Biochemist: The target is a DUF4258 domain-containing protein from Methylobacillus: MDYRLSDHALKRMVKRGVKEEWVREVLTNPDTTRNDEDDITLVHAVKAIADRGFKQLRVIYNETTEPVTVVTVFFE

The starting binder is a nanobody: QVQLQESGGGLVQPGGSLRLSCAASGRIDSDSYMSWFRQAPGKEREFVAVAYWSGGRTFYADSVQGRFTVSRDDAKNTVYLQMNSLKPEDTAVYYCAITQFGPNDRPRTYWGQGTQVTVSA

Predicted starting complex, target first:
Amino acid sequence: MDYRLSDHALKRMVKRGVKEEWVREVLTNPDTTRNDEDDITLVHAVKAIADRGFKQLRVIYNETTEPVTVVTVFFE
Amino acid sequence: QVQLQESGGGLVQPGGSLRLSCAASGRIDSDSYMSWFRQAPGKEREFVAVAYWSGGRTFYADSVQGRFTVSRDDAKNTVYLQMNSLKPEDTAVYYCAITQFGPNDRPRTYWGQGTQVTVSA
């Protein structure tokens, strides 16, 4: 999956210590996905990250852009 | 927290142009982004365009690519949708939306009430 990181997502990755390799892993091989309840352009992809004690990383992306735009990331 | 007001809709002939405005009030974060959606009678609401405030990127639905342009006036917290070469198929209520991120970084989208655009001969 081709993707881009929004400026907001990049800032949050730095602040929260999220490696881009984890974001790529979530996008290519998510444990779960769902559409956002309010914004039909957004998809939530979630995966447990082994390097972080299997904490779930949520990656939220806009699926209508080409490439898709990662709008934010956070651990749950 | 955020209120959005669309304006600029109206009746126009095919091939004509309109410019919609979406004025946002309340607290607007610098990393938010704004979108345009539309809904024709009996149809689902569909994506039209998105403008990311930070980074300056814009994206358009295929059906409007090359005809519609999003721009912004940061000083007024206002986003514009310039609609050129309008077609009857563009007839819809147009909604703007803003997506912001809370302390937990979960997106929250606020919707305007909409403005009617009618394209007919």
């Amino acid at each position: 999956m081709d993707y881009r990181l929004s400026d907001h997502a990049l800032k949050r990755m730095v602040k929260r210590g999220v490696k881009e390799e984890w974001v790529r892993e979530v996008l290519t091989n998510p444990d779960t996905t769902r559409n956002d309840e309010d914004d039909i352009t957004l998809v939530h992809a979630v995966k447990a990250i082994a390097d972080r004690g299997f904490k779930q990383l949520r990656v939220i992306y806009n699926e209508t852009t080409e490439p898709v735009t990662v709008v934010t990331v956070f651990f749950e | 927290q955020v209120q959005l007001q669309e304006s600029g809709g109206g009746l126009v002939q095919p091939g004509g142009s309109l410019r919609l405005s979406c004025a946002a009030s309340g607290r607007i974060d610098s990393d938010s982004y704004m979108s345009w959606f539309r809904q024709a009678p009996g149809k689902e609401r569909e994506f039209v365009a998105v403008a990311y405030w930070s980074g300056g990127r814009t994206f358009y639905a295929d059906s409007v690519q090359g005809r519609f342009t999003v721009s912004r006036d940061d000083a007024k917290n206002t986003v514009y949708l310039q609609m050129n070469s309008l077609k009857p198929e563009d007839t819809a209520v147009y909604y703007c939306a803003i997506t912001q991120f809370g302390p937990n970084d979960r997106p929250r989208t606020y919707w305007g009430q909409g403005t009617q655009v009618t394209v007919s001969a």

Where do they meet?

Structural biologist: The target offers a strand surface including Arg4, Asn62, Val71, Thr72 and Phe74, helical residues Asp7, His8, Arg12 and Arg16, and loops around Asp39 and Thr65. The binder uses all three CDR loops and some framework. Numbering is sequential along each chain, with no antibody scheme. Every structure and change in binding here is computed, not measured. Each candidate is compared with the parent sequence, the best design so far.

Biochemist: Does the p.Tyr52Lys/p.Arg57Asn candidate show enhanced affinity over the parent sequence?

Structural biologist: No, predicted affinity is greatly diminished. In the parent's CDR2, Tyr52 hydrogen-bonds to target Asn62 and rests against Thr69 and Val71, while binder Arg57 lies against target Arg4 despite their like charges. The candidate has no reliable pose. Lysine may replace the ring poorly, but either edit could be responsible.

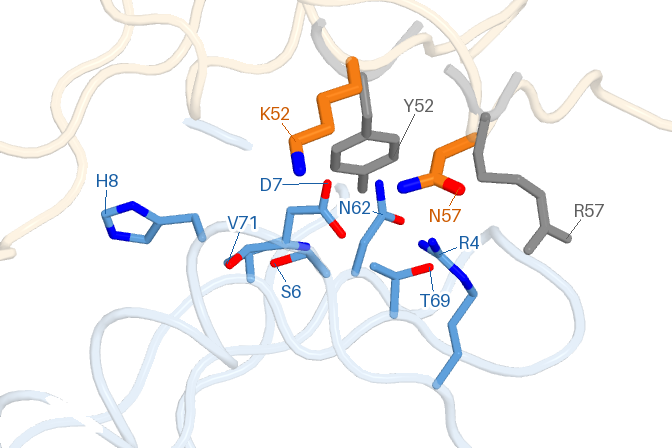
The p.Tyr52Lys/p.Arg57Asn candidate laid onto the parent's pose near target Arg4, Asn62 and Val71, with old side chains gray, new ones orange and target residues blue. Throughout, dashed lines are the polar contacts of just the one model drawn; a bond that most other predictions lack is treated as absent in the text.

Biochemist: What does p.Phe101Gln/p.Arg106Thr do to the strength of the complex?

Structural biologist: It weakens it sharply in the prediction, leaving no dependable pose. In the parent's CDR3, Phe101 nestles against target His8, Val71 and Thr72, and binder Arg106 leans on target Phe74. Smaller polar replacements probably give up that packing.

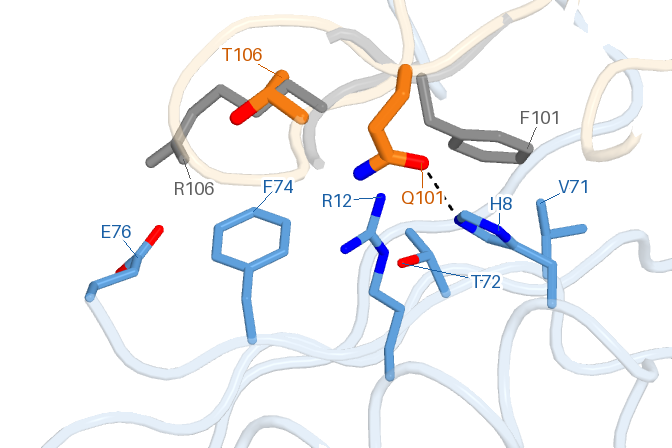
The p.Phe101Gln/p.Arg106Thr edits beside target His8, Val71, Thr72 and Phe74.

Biochemist: Briefly, what is the expected effect of p.Phe101Met alone?

Structural biologist: It is expected to diminish binding, and the binder's placement becomes uncertain. Methionine is still hydrophobic, so target His8, Val71 and Thr72 may prefer a flat, rigid ring to a flexible chain.

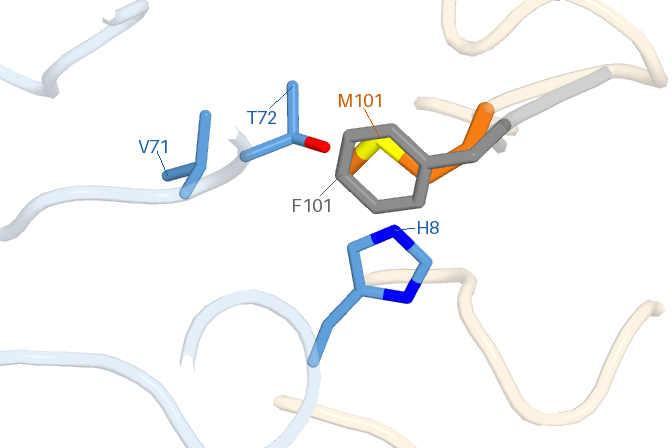
The p.Phe101Met edit beside target His8, Val71 and Thr72.

Biochemist: Tell me what p.Thr99Ile/p.Phe101Ala does to affinity for the target.

Structural biologist: It lowers predicted affinity steeply. In CDR3, isoleucine lacks the hydroxyl that Thr99 offers target Asp39, and alanine removes the Phe101 ring. Both losses could matter, though there is no trustworthy pose to inspect.

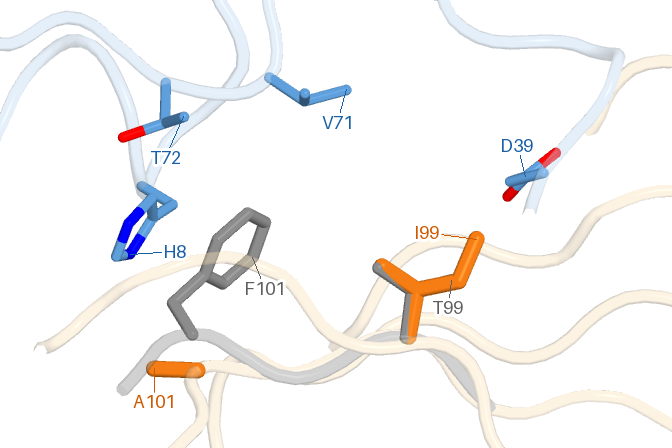
The p.Thr99Ile/p.Phe101Ala edits laid onto the parent's pose, with target His8, Asp39, Val71 and Thr72.

Biochemist: Does p.Ser54Glu/p.Phe59Val strengthen binding?

Structural biologist: No, modelled binding gets much weaker, with no settled pose. In the parent's CDR2, Ser54 hydrogen-bonds to target Asp7, and binder Phe59 lies against target Arg4 and Thr65. Glutamate could repel that aspartate, and valine may be too short to replace the ring.

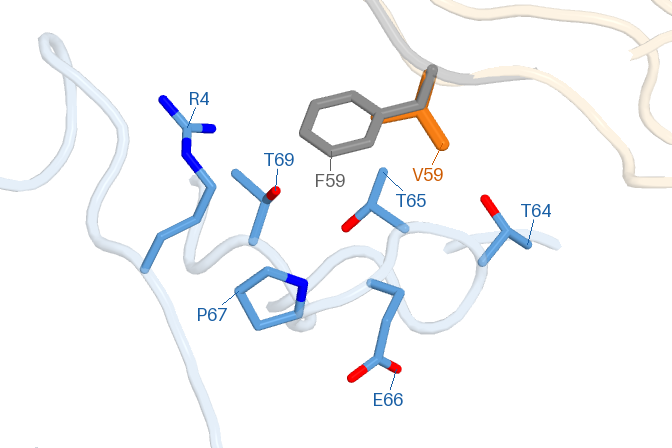
The p.Phe59Val edit laid onto the parent's pose near target Arg4 and Thr65.

Biochemist: Does p.Ser54Gly show enhanced affinity over the parent sequence?

Structural biologist: No, computed affinity is diminished, and the pose is uncertain. Glycine removes the side chain that meets target Asp7 and may also loosen CDR2. The starting design remains the parent sequence.

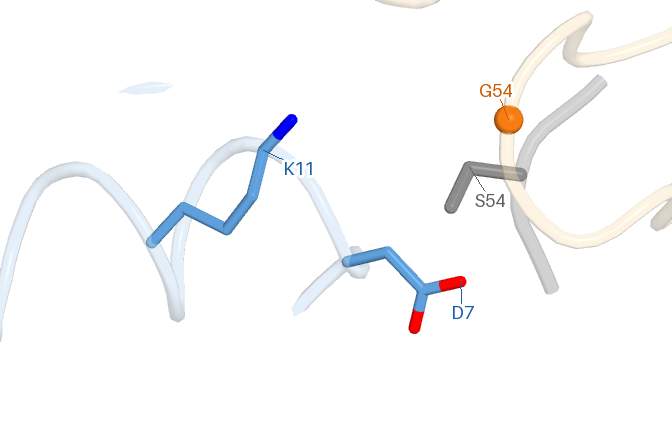
The p.Ser54Gly edit beside target Asp7 and Lys11.

Biochemist: What does p.Gly55Asp do to the strength of the complex?

Structural biologist: It is predicted to strengthen it greatly. Gly55 in CDR2 makes a backbone hydrogen bond to target Asp7. The new aspartate hydrogen-bonds to that residue's backbone and adds a salt bridge with target Arg4, which probably explains the gain. Elsewhere, binder Asp105 gains a backbone hydrogen bond to target Thr72 and loses its bond to His8. This candidate becomes the parent sequence.

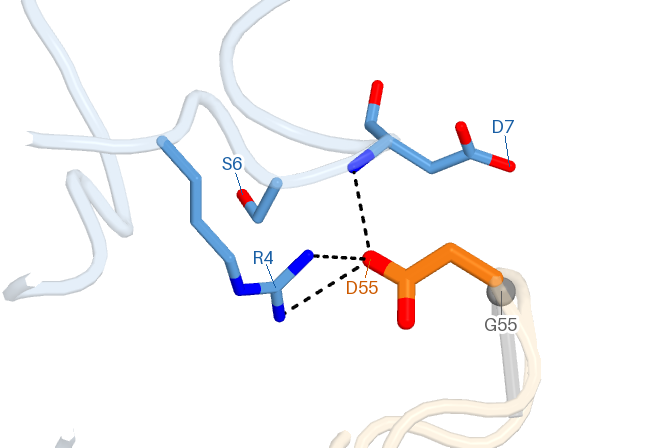
The p.Gly55Asp edit beside target Arg4, Ser6 and Asp7.

Biochemist: What is the expected effect of p.Phe59Val/p.Asp105Arg?

Structural biologist: It is expected to diminish binding severely. Asp105 in CDR3 forms salt bridges with target Arg12 and Arg16, so arginine there could turn attraction into repulsion. The binder also gives up the Phe59 ring against target Arg4 and Thr65. No reliable pose emerges, and the effects can't be separated.

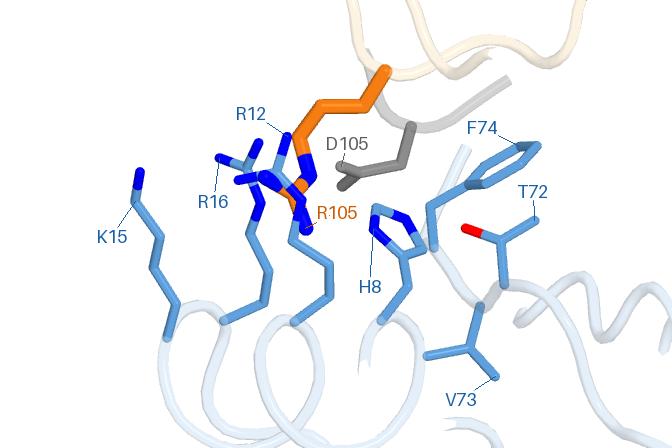
The p.Asp105Arg edit laid onto the parent's pose near target Arg12, Arg16 and Phe74.

Biochemist: Tell me what p.Ser54Asn/p.Thr109Asn does to affinity.

Structural biologist: It raises predicted affinity, and both edits join the parent sequence. Binder Asn54 touches target Asp7, as the serine does. In CDR3, Asn109 keeps threonine's hydrogen bond to target Asp39 and adds packing against it, although binder Pro103 loses a backbone hydrogen bond to target Arg16. Neutral amides plausibly suit these acidic neighbours, but neither edit can be credited alone.

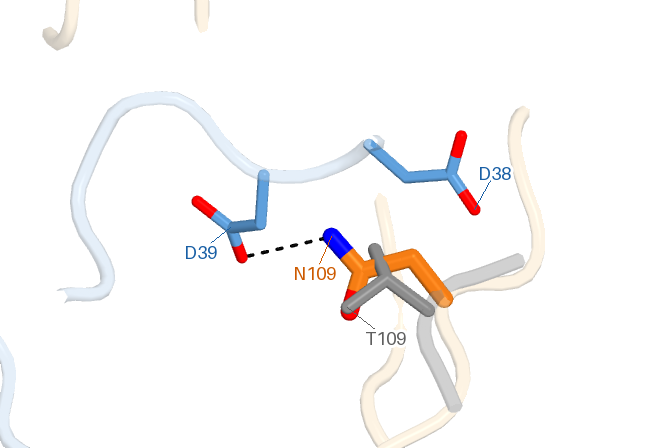
The p.Thr109Asn edit beside target Asp38 and Asp39.

Biochemist: Does p.Tyr33His strengthen binding?

Structural biologist: No, predicted binding gets far weaker. Tyr33 in CDR1 covers target Val71, and the smaller, more polar histidine may suit that hydrophobic side chain less well. The candidate can't be placed with confidence.

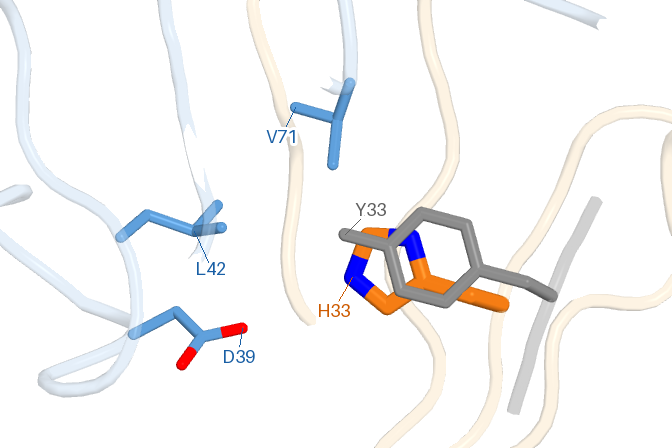
The p.Tyr33His edit beside target Asp39, Leu42 and Val71.

Biochemist: Does p.Pro107Leu show enhanced affinity over the parent sequence?

Structural biologist: No, modelled affinity is diminished. Pro107 in CDR3 sits against target Leu42 and Ile60, whereas leucine keeps only Ile60. Binder Arg106 leaves target Phe74, and binder Asp55 approaches the like-charged target Asp7, though binder Gly102 gains a backbone hydrogen bond to target Arg12. Proline's rigidity may help hold the loop in place.

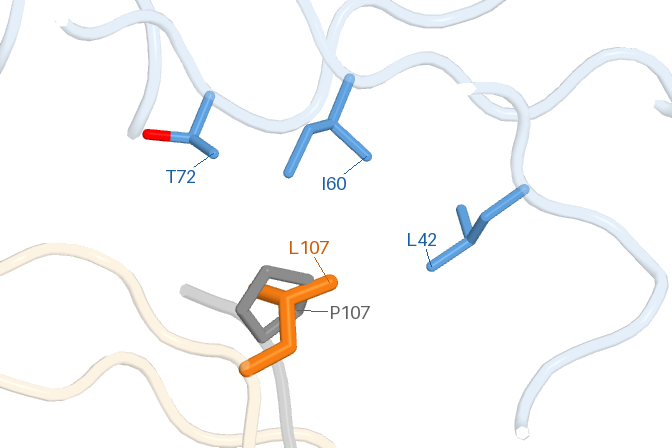
The p.Pro107Leu edit beside target Leu42, Ile60 and Thr72.

Biochemist: What does p.Phe101Ser/p.Arg106Phe do to the strength of the complex?

Structural biologist: It weakens the predicted complex greatly, leaving its arrangement unresolved. Serine probably can't fill the ring's place against target His8, Val71 and Thr72. In this parent, binder Arg106 lies near target Arg34 and Arg58, but it also touches Phe74 and makes a salt bridge with Glu76, which phenylalanine cannot form.

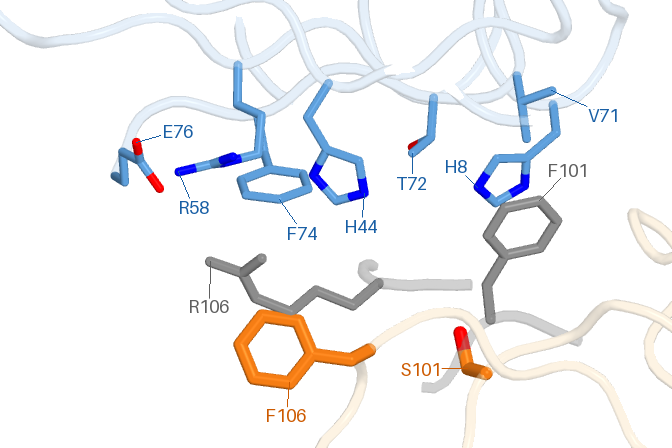
The p.Phe101Ser/p.Arg106Phe edits laid onto the parent's pose near target His8, Val71, Phe74 and Glu76.

Biochemist: In short, what should we expect from p.Asp55Asn/p.Phe101Asn?

Structural biologist: Binding is expected to fall a long way. The first edit removes the charge that pairs with target Arg4, and the second swaps the ring beside target Val71 for a small amide. Either could hurt, and no credible pose shows what replaces those contacts.

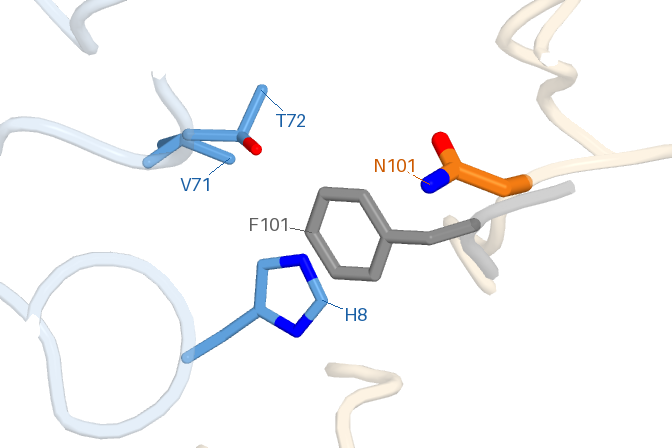
The p.Phe101Asn edit laid onto the parent's pose near target His8, Val71 and Thr72.

Biochemist: Tell me what p.Val50Thr/p.Asn104Val does to affinity.

Structural biologist: It lowers computed affinity sharply. Val50 in CDR2 only grazes target Asn62 and Thr65, and threonine just brushes Asn62. Asn104 in CDR3 skims target Phe74, while valine makes no lasting contact. These small changes don't explain so large a drop. The cost may be indirect: binder Asp55 and Asn109 lose their hydrogen bonds to target Asp7 and Asp39, respectively, although binder Asn54 gains a bond to Asp7.

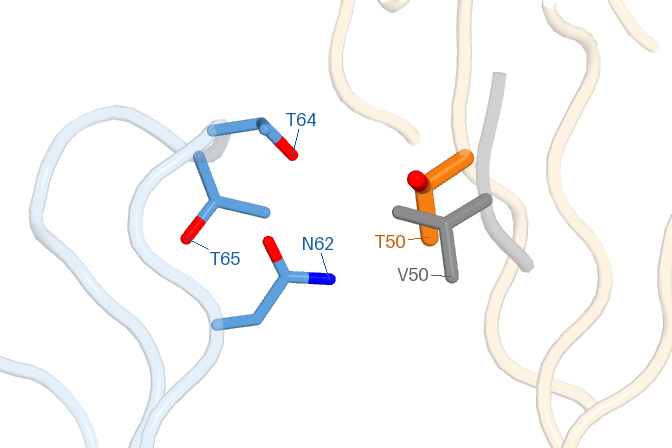
The p.Val50Thr edit beside target Asn62, Thr64 and Thr65.

Biochemist: Does p.Tyr52Trp/p.Arg106Ser strengthen binding?

Structural biologist: No, predicted binding gets much weaker. Tryptophan keeps contact with target Thr69 and reaches Thr65, but loses tyrosine's hydrogen bond to Asn62. Serine gives up arginine's contacts with target Phe74 and Glu76. Binder Asn54 also slips off target Asp7, while binder Asp55 loses its bond to that residue's backbone and nears its negative charge. The added packing apparently can't repay those losses.

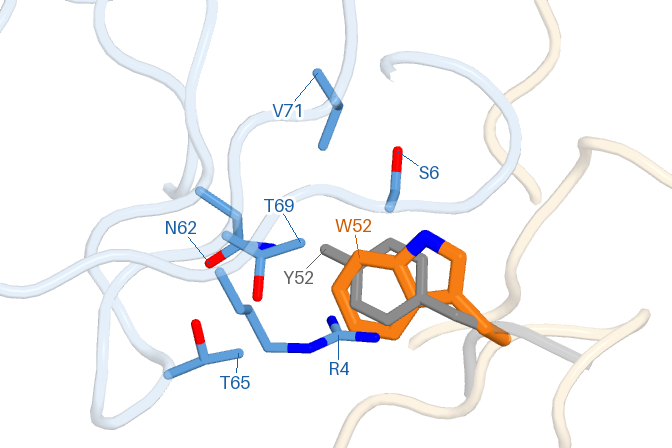
The p.Tyr52Trp edit beside target Asn62, Thr65 and Thr69.

Biochemist: Does p.Phe59Met show enhanced affinity over the parent sequence?

Structural biologist: No, predicted affinity is greatly diminished, with no convincing pose. This edit isolates binder Phe59 and suggests that target Arg4 and Thr65 favor an aromatic face, which neither methionine nor valine supplies.

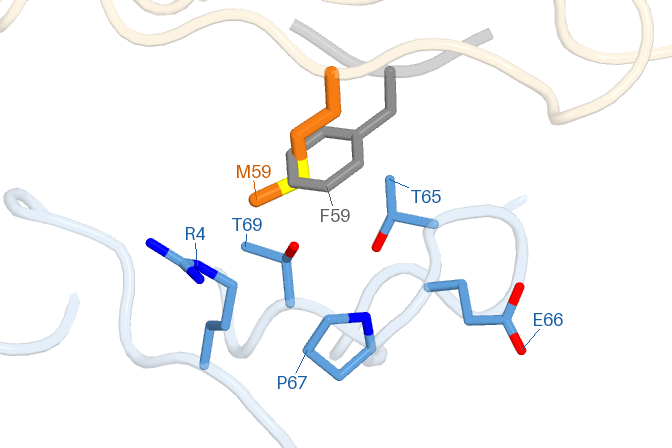
The p.Phe59Met edit beside target Arg4 and Thr65.

Biochemist: What does p.Asp105Gly do to the strength of the complex?

Structural biologist: It strengthens it in the prediction, and the edit is kept. In this parent, Asp105 hydrogen-bonds to target His8 and Thr72, lies against Arg12, Arg16 and Phe74, and forms a salt bridge with Arg12. Glycine makes only a backbone hydrogen bond to Thr72. However, binder Pro103 and Asn104 gain backbone hydrogen bonds to target Arg16 and Arg12, respectively, while binder Pro107 loses contact with target Leu42. Glycine may let CDR3 settle so that its backbone engages the arginines.

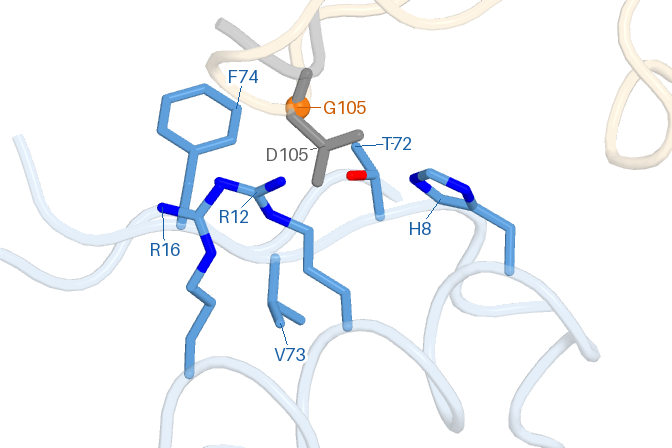
The p.Asp105Gly edit beside target His8, Arg12, Arg16 and Thr72.

Biochemist: Which design is best overall?

Structural biologist: The one carrying p.Ser54Asn/p.Gly55Asp/p.Asp105Gly/p.Thr109Asn, which has a confidently modelled interface and is predicted to bind far better than the start: QVQLQESGGGLVQPGGSLRLSCAASGRIDSDSYMSWFRQAPGKEREFVAVAYWNDGRTFYADSVQGRFTVSRDDAKNTVYLQMNSLKPEDTAVYYCAITQFGPNGRPRNYWGQGTQVTVSA

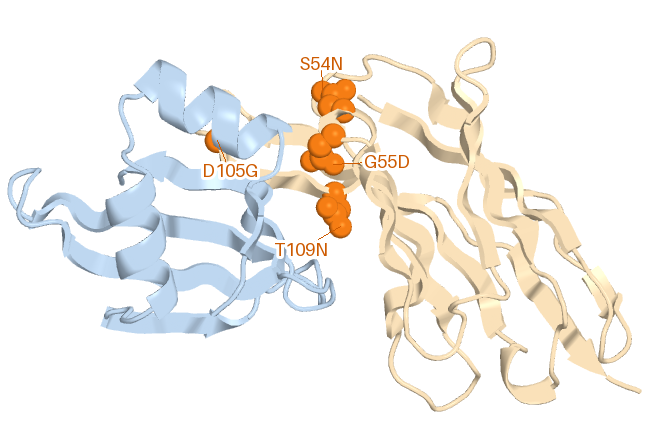
The whole final complex, with the target pale blue, the binder pale orange and side chains that differ from the start as orange spheres.

Biochemist: So what does this target want from a binder?

Structural biologist: The predictions favor aromatic packing: binder Phe101 against target His8, Val71 and Thr72, binder Tyr33 against target Val71, and binder Phe59 against target Arg4 and Thr65. They also favor binder Pro107 beside target Ile60. Binder Tyr52 and Arg106 look worth keeping, though they change only in paired edits. Framework Phe37 and Phe47 contact the target around Thr41 but are untested.

Around that core, the predictions favor aspartate at binder position 55 to pair with target Arg4, and glycine at 105, with the neighbouring backbone meeting target Arg12 and Arg16. Asparagines at binder positions 54 and 109, facing target Asp7 and Asp39, are favored as a pair.

They argue against replacing the phenylalanines at 59 and 101, even with methionine, and against histidine at 33, glycine at 54 or leucine at 107. Less certainly, they disfavor glutamate at 54 and arginine at 105, where each would face a like charge on the target.